How do you grip a mostly helical surface where greasy side chains sit among charged ones? A binder has to cover the hydrocarbon while leaving each charge a partner or a way out to water. That is the problem posed by our target, an HPF/RaiA family ribosome-associated protein from Actinomycetes.

Here is the target: MSGTEIGPTGTLEERLRLGVGFAAADRLRVLGALSALAPHLSGWEHDQVDLEVSLKDTGGTDQKVTLQAWLAGRAHLVATSHERDLDHALADVRKDLIRQIEGERSRREPRERRKTRKRTT

And here is our starting binder, a nanobody: QVQLVETGGGLVQPGGSLKLSCAASGSISNFNAMGWYRQAPGKQRELVATMVERPGGGSEDSVKGRFTISRDNAKNTVYLQMNSLKPEDTAVYYCNAYDSSNLNGEYWGQGTQVTVSS

Here is the predicted structure of the unmutated complex.
Amino acid sequence: MSGTEIGPTGTLEERLRLGVGFAAADRLRVLGALSALAPHLSGWEHDQVDLEVSLKDTGGTDQKVTLQAWLAGRAHLVATSHERDLDHALADVRKDLIRQIEGERSRREPRERRKTRKRTT
Amino acid sequence: QVQLVETGGGLVQPGGSLKLSCAASGSISNFNAMGWYRQAPGKQRELVATMVERPGGGSEDSVKGRFTISRDNAKNTVYLQMNSLKPEDTAVYYCNAYDSSNLNGEYWGQGTQVTVSS
């Protein structure tokens, strides 16, 4: 037994685009920092997810990391962080986006929870 | 504090295979992402394979039909199996890893040369 999974590329890896402020060499670092996001994307097919992370004013006093998500059936999600430490800023936007995804998911599910209006087909 | 060392590079003929190893001086089970980059002379460093681990389970990626990334936690080693090698695969190959529990937790190896030539 090989002892490792060699499965298809995950949604985060396939759909995350590095925007302004990030170089190609940053990709693995960004994927690592955002990796906890991956299980929260499992409700969508790969082509139903678009993610972008960008960085303005690198190293400056107005540094801002922005993580955006376009998920089928959901409103556009945006998370930002002004933390100067890039790894901390990436963790901030990751946690914020997860909160938004899971909050919207709970609100939209028409189970035994609160009454919600059903969307028309 | 973790050091990554690549081995397994060398000279190989077109169509051949090579397996690169990236040995870590500490446990690799804490890495959220591990991967391989390559850089040919005069070109930008490019990603060739990634493995991004999810909470509650592992994941593996194959970014190319000819290259397969894997790991052995007991040996603290990440591998890149390269098959059907072509001259355009000639480059220095770098191991890269990230531990999100540690600020500035990005690690790079020194690289290993792969040359595919007749």

The structures are modeled, and every effect on binding is an estimate that no experiment has tested. Residues are numbered sequentially along each chain, without an antibody numbering scheme.

We begin with Glu106 to Asn in the binder's CDR3 loop, where the glutamate lies against the target's Arg29. With this mutation, predicted binding weakens sharply. The binder can no longer be placed with confidence. Asparagine is shorter and neutral, so it probably gives up an attraction to the positive arginine.

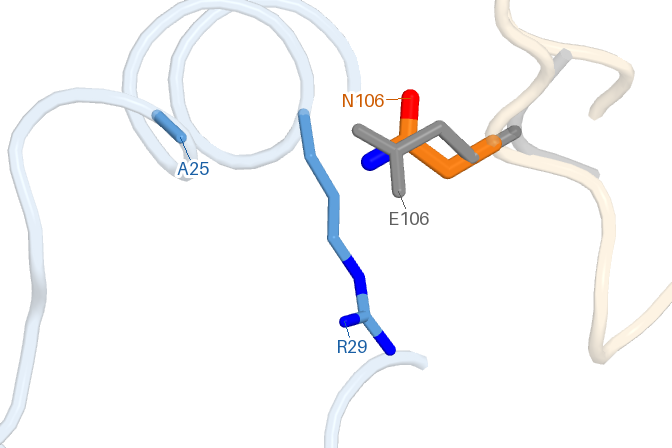
Glu106 to Asn, laid onto the earlier pose, with the old side chain gray, the new one orange, and target residues Ala25 and Arg29 blue. The close-ups each come from a single predicted structure, whose polar contacts are dashed; only those that persist from model to model count as bonds in the text.

Round two pairs Pro55 to Val in CDR2 with Ala97 to Phe in CDR3. The proline has no steady partner, and the alanine only grazes the target's Leu28. Binding rises, according to the model, and both mutations carry forward. The pose shifts: Val55 meets the target's Leu12, Glu13 and Ser35, while Phe97 still only grazes Leu28. The valine's new packing is a tempting explanation, but this round cannot separate the two mutations.

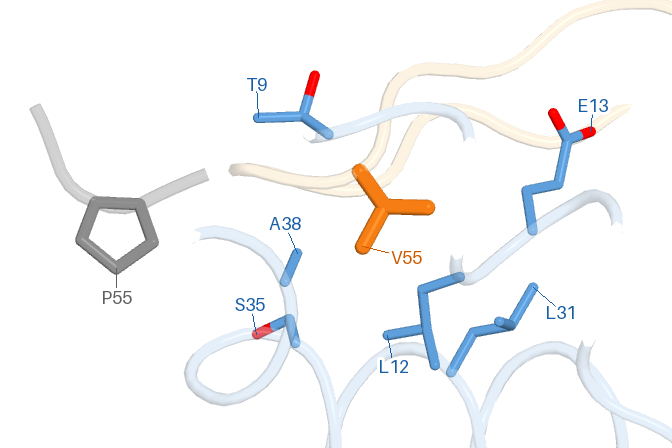
Pro55 to Val, with the old binder laid onto the new pose, near target residues Leu12, Glu13 and Ser35.

Next comes Tyr98 to Phe in CDR3. The tyrosine rests against the target's Arg29, Gly32, Ala33 and Asp87, and hydrogen-bonds to that aspartate. Predicted affinity goes far down, and no reliable pose emerges. Only the hydroxyl has been removed, which suggests that its bond to Asp87 anchors the ring.

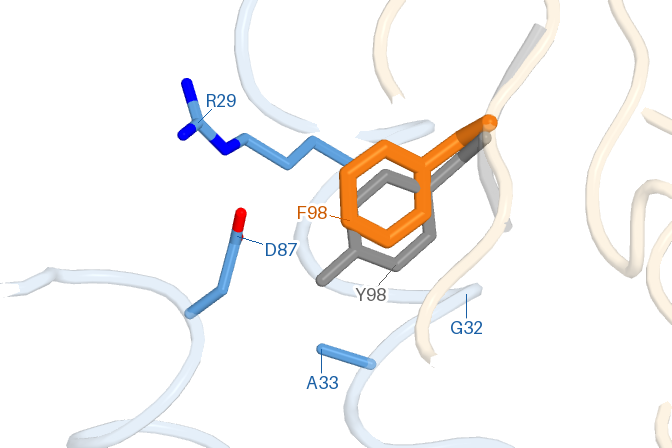
Tyr98 to Phe among target residues Arg29, Gly32, Ala33 and Asp87.

Round four takes Val55 to Asn, replacing the side chain that touches the target's Leu12, Glu13 and Ser35. This seems to hurt modeled binding. The asparagine merely brushes the target's Pro8, and contacts rearrange elsewhere. A polar amide is probably a poor substitute for valine's hydrocarbon here.

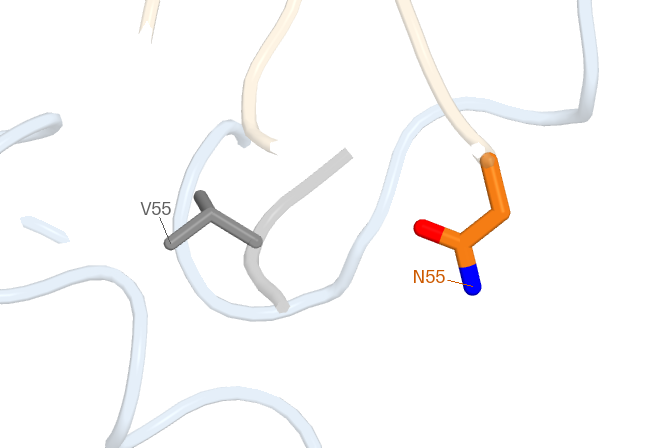
Val55 to Asn, with the old binder laid onto the new pose and no target residue close enough to draw.

Now Tyr98 to Gly, at the ring that spans the target's Arg29, Gly32, Ala33 and Asp87. With glycine there, expected binding weakens greatly, and the binder's placement becomes uncertain. Losing the ring's packing along with the hydroxyl is the likely cause.

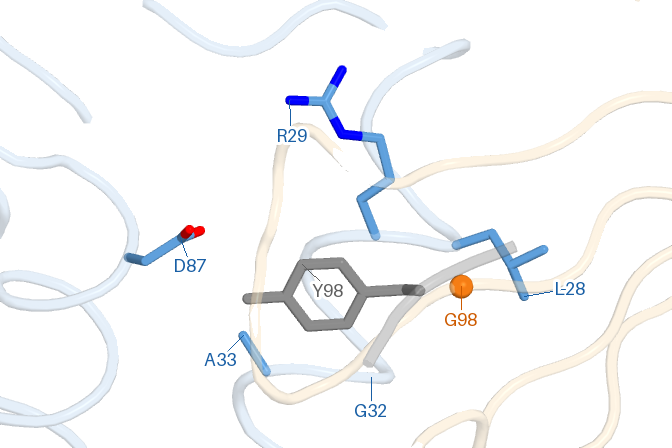
Tyr98 to Gly beside target residues Leu28, Arg29, Gly32, Ala33 and Asp87.

In round six we try Gly58 to Ser, at a CDR2 position with no lasting target contact. Computed binding rises, and the serine joins the best design so far. It touches the target's Glu13 and hydrogen-bonds to it, although the binder's Val55 lets go of the target's Ser35. A small hydroxyl donor plausibly suits this acidic neighbor.

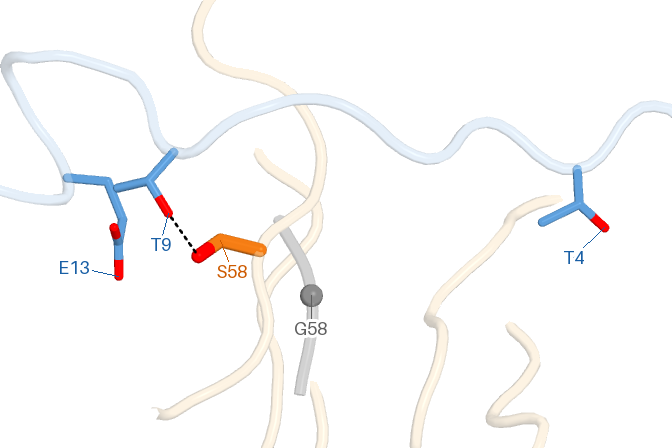
Gly58 to Ser near target residues Thr4, Thr9 and Glu13.

Staying in CDR2, we take Val52 to Gln. The valine sits against the target's Leu31. The affinity prediction comes back far lower, without a dependable pose. My reading is that a longer, polar side chain fits badly where a compact one meets a leucine.

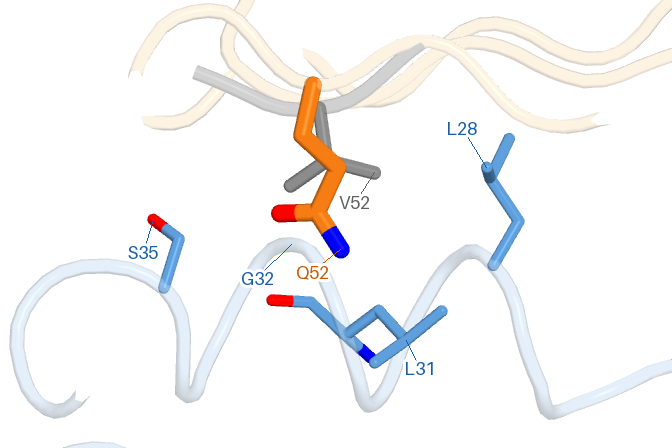
Val52 to Gln, laid onto the earlier pose, with target residues Leu28, Leu31, Gly32 and Ser35.

Round eight combines Asn32 to Gln in CDR1 with Gly57 to Ala in CDR2. The asparagine hydrogen-bonds to the target's Ser35 and to the backbone of the target's Gly32, while the binder's Gly57 has no regular partner. The pair seems to hurt predicted binding badly. Gln32 still touches the target's Gly32 but loses the hydrogen bonds, and Ala57 gains nothing. The longer amide may overshoot, though alanine could also strain its loop.

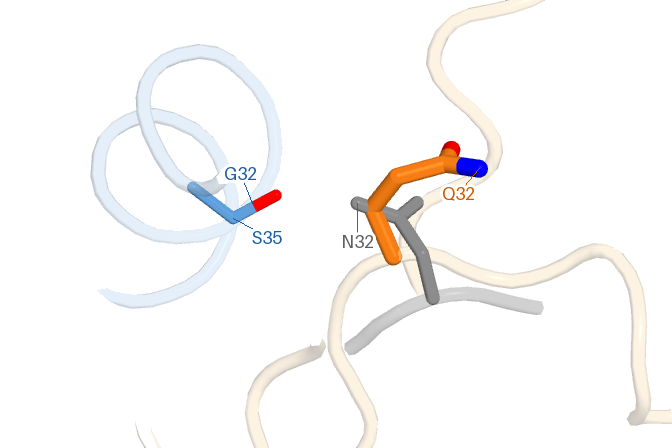
The binder's Asn32 to Gln beside target residues Gly32 and Ser35.

Back in CDR3, we have Leu103 to Met, where the leucine leans on the target's His88. With methionine, modeled binding holds about steady, so leucine stays. The flexible chain also reaches the target's Asp87 and Ala91, but touching more surface brings no evident benefit.

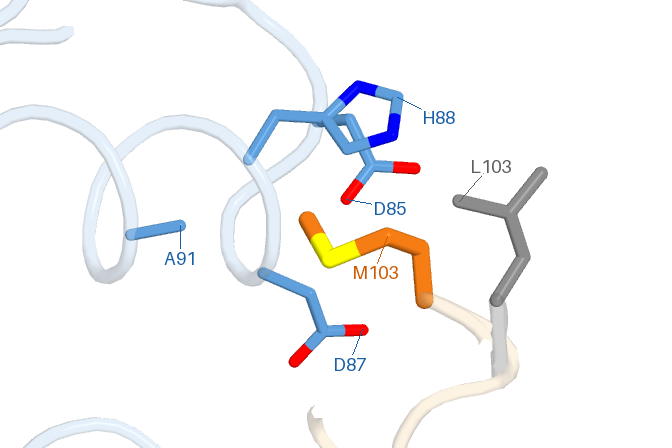
Leu103 to Met with target residues Asp85, Asp87, His88 and Ala91.

Round ten tries Gly35 to Thr in CDR1, where the glycine just skims the target's Leu28. Binding drops steeply, according to the model, which cannot settle on a pose. Having no side chain here may be what leaves room for that leucine.

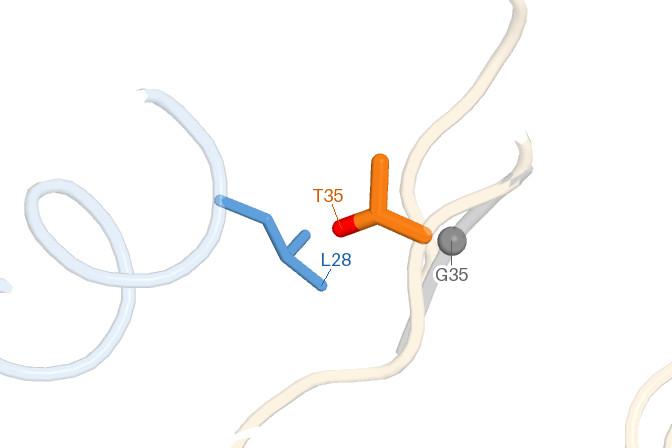
Gly35 to Thr, laid onto the earlier pose, next to the target's Leu28.

Now consider Arg54 to Tyr in CDR2. The arginine lies along the target's Ala36 and Pro39. Predicted affinity goes up by a large margin, and the tyrosine carries forward. It keeps those contacts and adds the target's Ser35. A flat ring probably covers this small, uncharged patch better than a flexible, charged chain does.

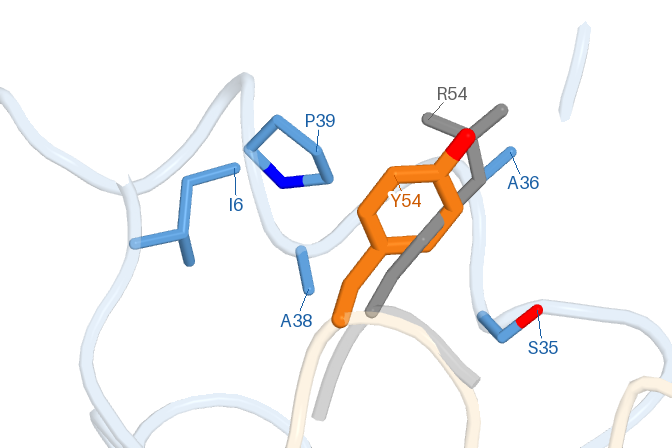
Arg54 to Tyr near target residues Ser35, Ala36, Ala38 and Pro39.

Round twelve repeats Val55 to Asn in this newer setting, where the valine touches the target's Leu12 and Glu13. It appears to hurt computed binding severely. The asparagine reaches the target's Gly10 and hydrogen-bonds to Glu13, but leaves Leu12, and neighboring contacts shift. As in round four, losing nonpolar contact with that leucine seems costly, even with a hydrogen bond in exchange.

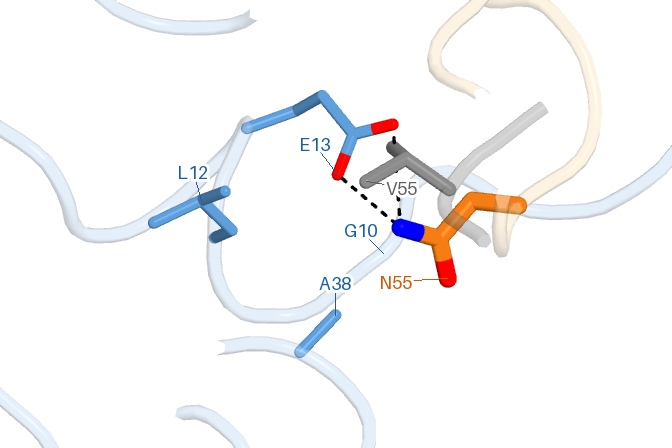
Val55 to Asn among target residues Gly10, Leu12, Glu13 and Ala38.

Next is Met34 to Ile in CDR1, where the methionine has only glancing contact with the target's Leu28. With isoleucine, predicted binding weakens. It touches that leucine just as lightly, so the contacts do not explain the result.

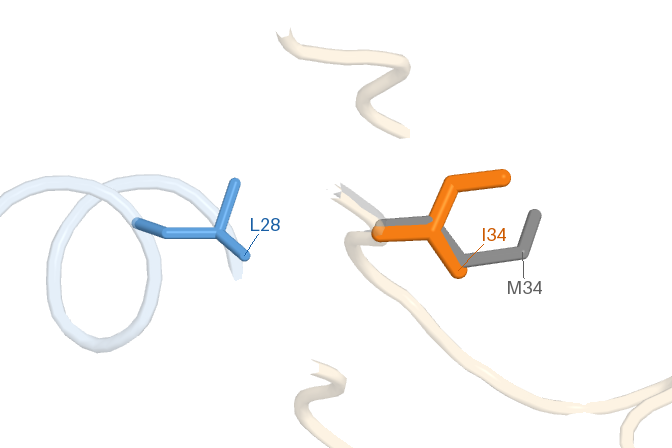
Met34 to Ile beside the target's Leu28.

Round fourteen tries Asn96 to Ile with Tyr98 to Phe, both in CDR3. The asparagine contacts the target's Leu28, and the tyrosine covers the target's Arg29, Gly32 and Ala33 while bonding to Asp87. In the model, binding drops a long way. Ile96 still meets Leu28, but Phe98 scarcely reaches Arg29 and Asp87, and the binder's Tyr37 loses hydrogen bonds to the target's backbone. Given round three, the missing hydroxyl could be enough; the isoleucine's share is unknown.

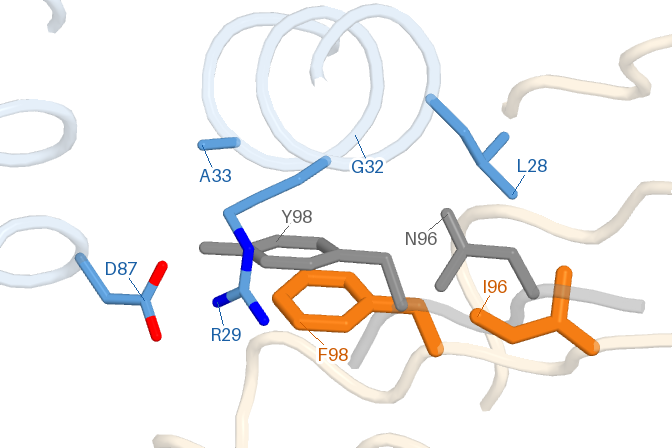
Tyr98 to Phe and Asn96 to Ile with target residues Leu28, Arg29, Gly32, Ala33 and Asp87.

Another pair follows, Tyr54 to Arg and Leu103 to Phe. The tyrosine covers the target's Ser35, Ala36 and Pro39, and the leucine meets the target's His88. Expected affinity is far down. Arg54 retains only Pro39, while Phe103 stays against His88. Undoing round eleven could account for the loss, so we cannot judge the phenylalanine.

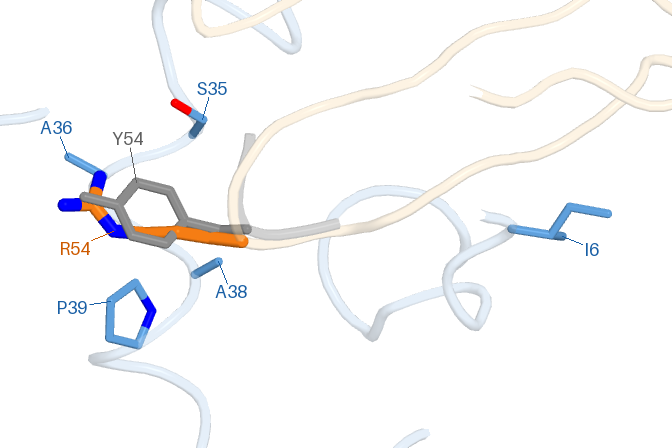
Tyr54 to Arg near target residues Ser35, Ala36, Ala38 and Pro39.

Round sixteen takes Tyr54 to Asn, again removing the ring from the target's Ser35, Ala36 and Pro39. This looks harmful to modeled binding. Only the Pro39 contact survives. Asparagine is neutral too, which suggests that tyrosine's advantage involves its broad surface as well as its lack of charge.

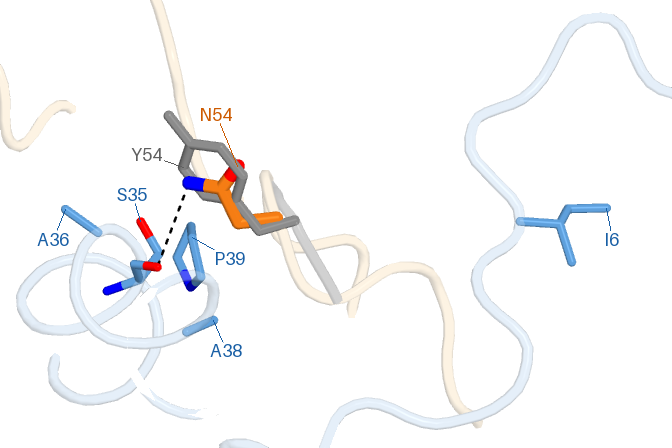
Tyr54 to Asn near target residues Ser35, Ala36, Ala38 and Pro39.

Then we have Val52 to Leu, at the contact with the target's Leu31. With leucine, computed binding weakens. It keeps Leu31 and adds the target's Glu13, but the binder's Asn32 loses its hydrogen bonds to the target's Gly32 and Ser35. Taken with the glutamine result, this suggests that extra length is unwelcome here, even when it is nonpolar.

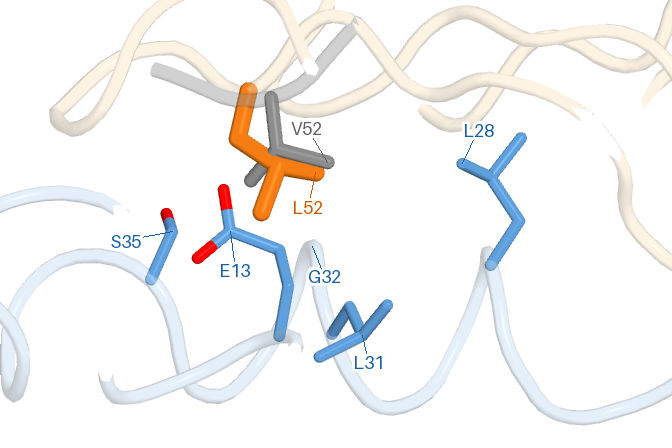
Val52 to Leu among target residues Glu13, Leu28, Leu31, Gly32 and Ser35.

The best design overall is therefore the one from round eleven, carrying Arg54 to Tyr, Pro55 to Val, Gly58 to Ser and Ala97 to Phe. It is predicted to bind far better than the start, and its interface is modeled with confidence.

Its sequence is: QVQLVETGGGLVQPGGSLKLSCAASGSISNFNAMGWYRQAPGKQRELVATMVEYVGGSSEDSVKGRFTISRDNAKNTVYLQMNSLKPEDTAVYYCNFYDSSNLNGEYWGQGTQVTVSS

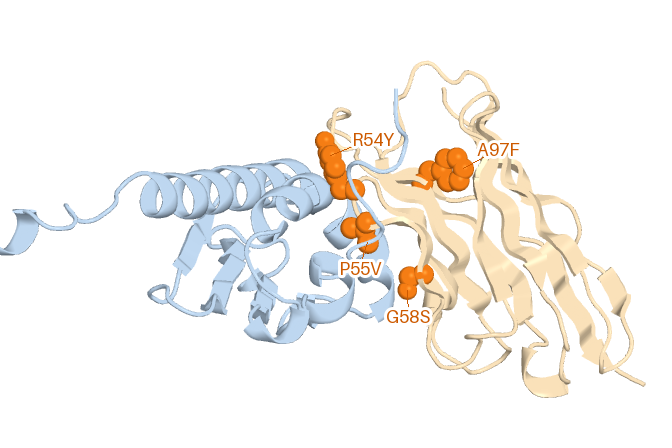
The whole final complex, with the target pale blue, the binder pale orange, and side chains that differ from the start as orange spheres.

So what does this target want? The predictions favor a close fit around its Leu28, supplied by the binder's Ala33, Tyr37, Thr50 and Asn96, with Gly35 apparently leaving room. They favor precisely placed polar groups: the binder's Tyr98 hydroxyl at the target's Asp87, the short amide of its Asn32 at the target's Gly32 and Ser35, and its acidic Glu106, which forms a salt bridge with the target's Arg29 in the final model.

In CDR2, they favor a compact valine at 52 against the target's Leu31, a tyrosine ring at 54 over its Ser35, Ala36 and Pro39, and a nonpolar valine at 55 against its Leu12. Serine is preferred to glycine at binder position 58, although its bond to the target's Glu13 does not persist in the final model. Binder position 103 accepts leucine or methionine.

What the predictions advise against in the binder is lengthening 52, putting a polar amide at 55, adding bulk at 35, or giving up the ring at 54, the hydroxyl at 98 or the glutamate at 106.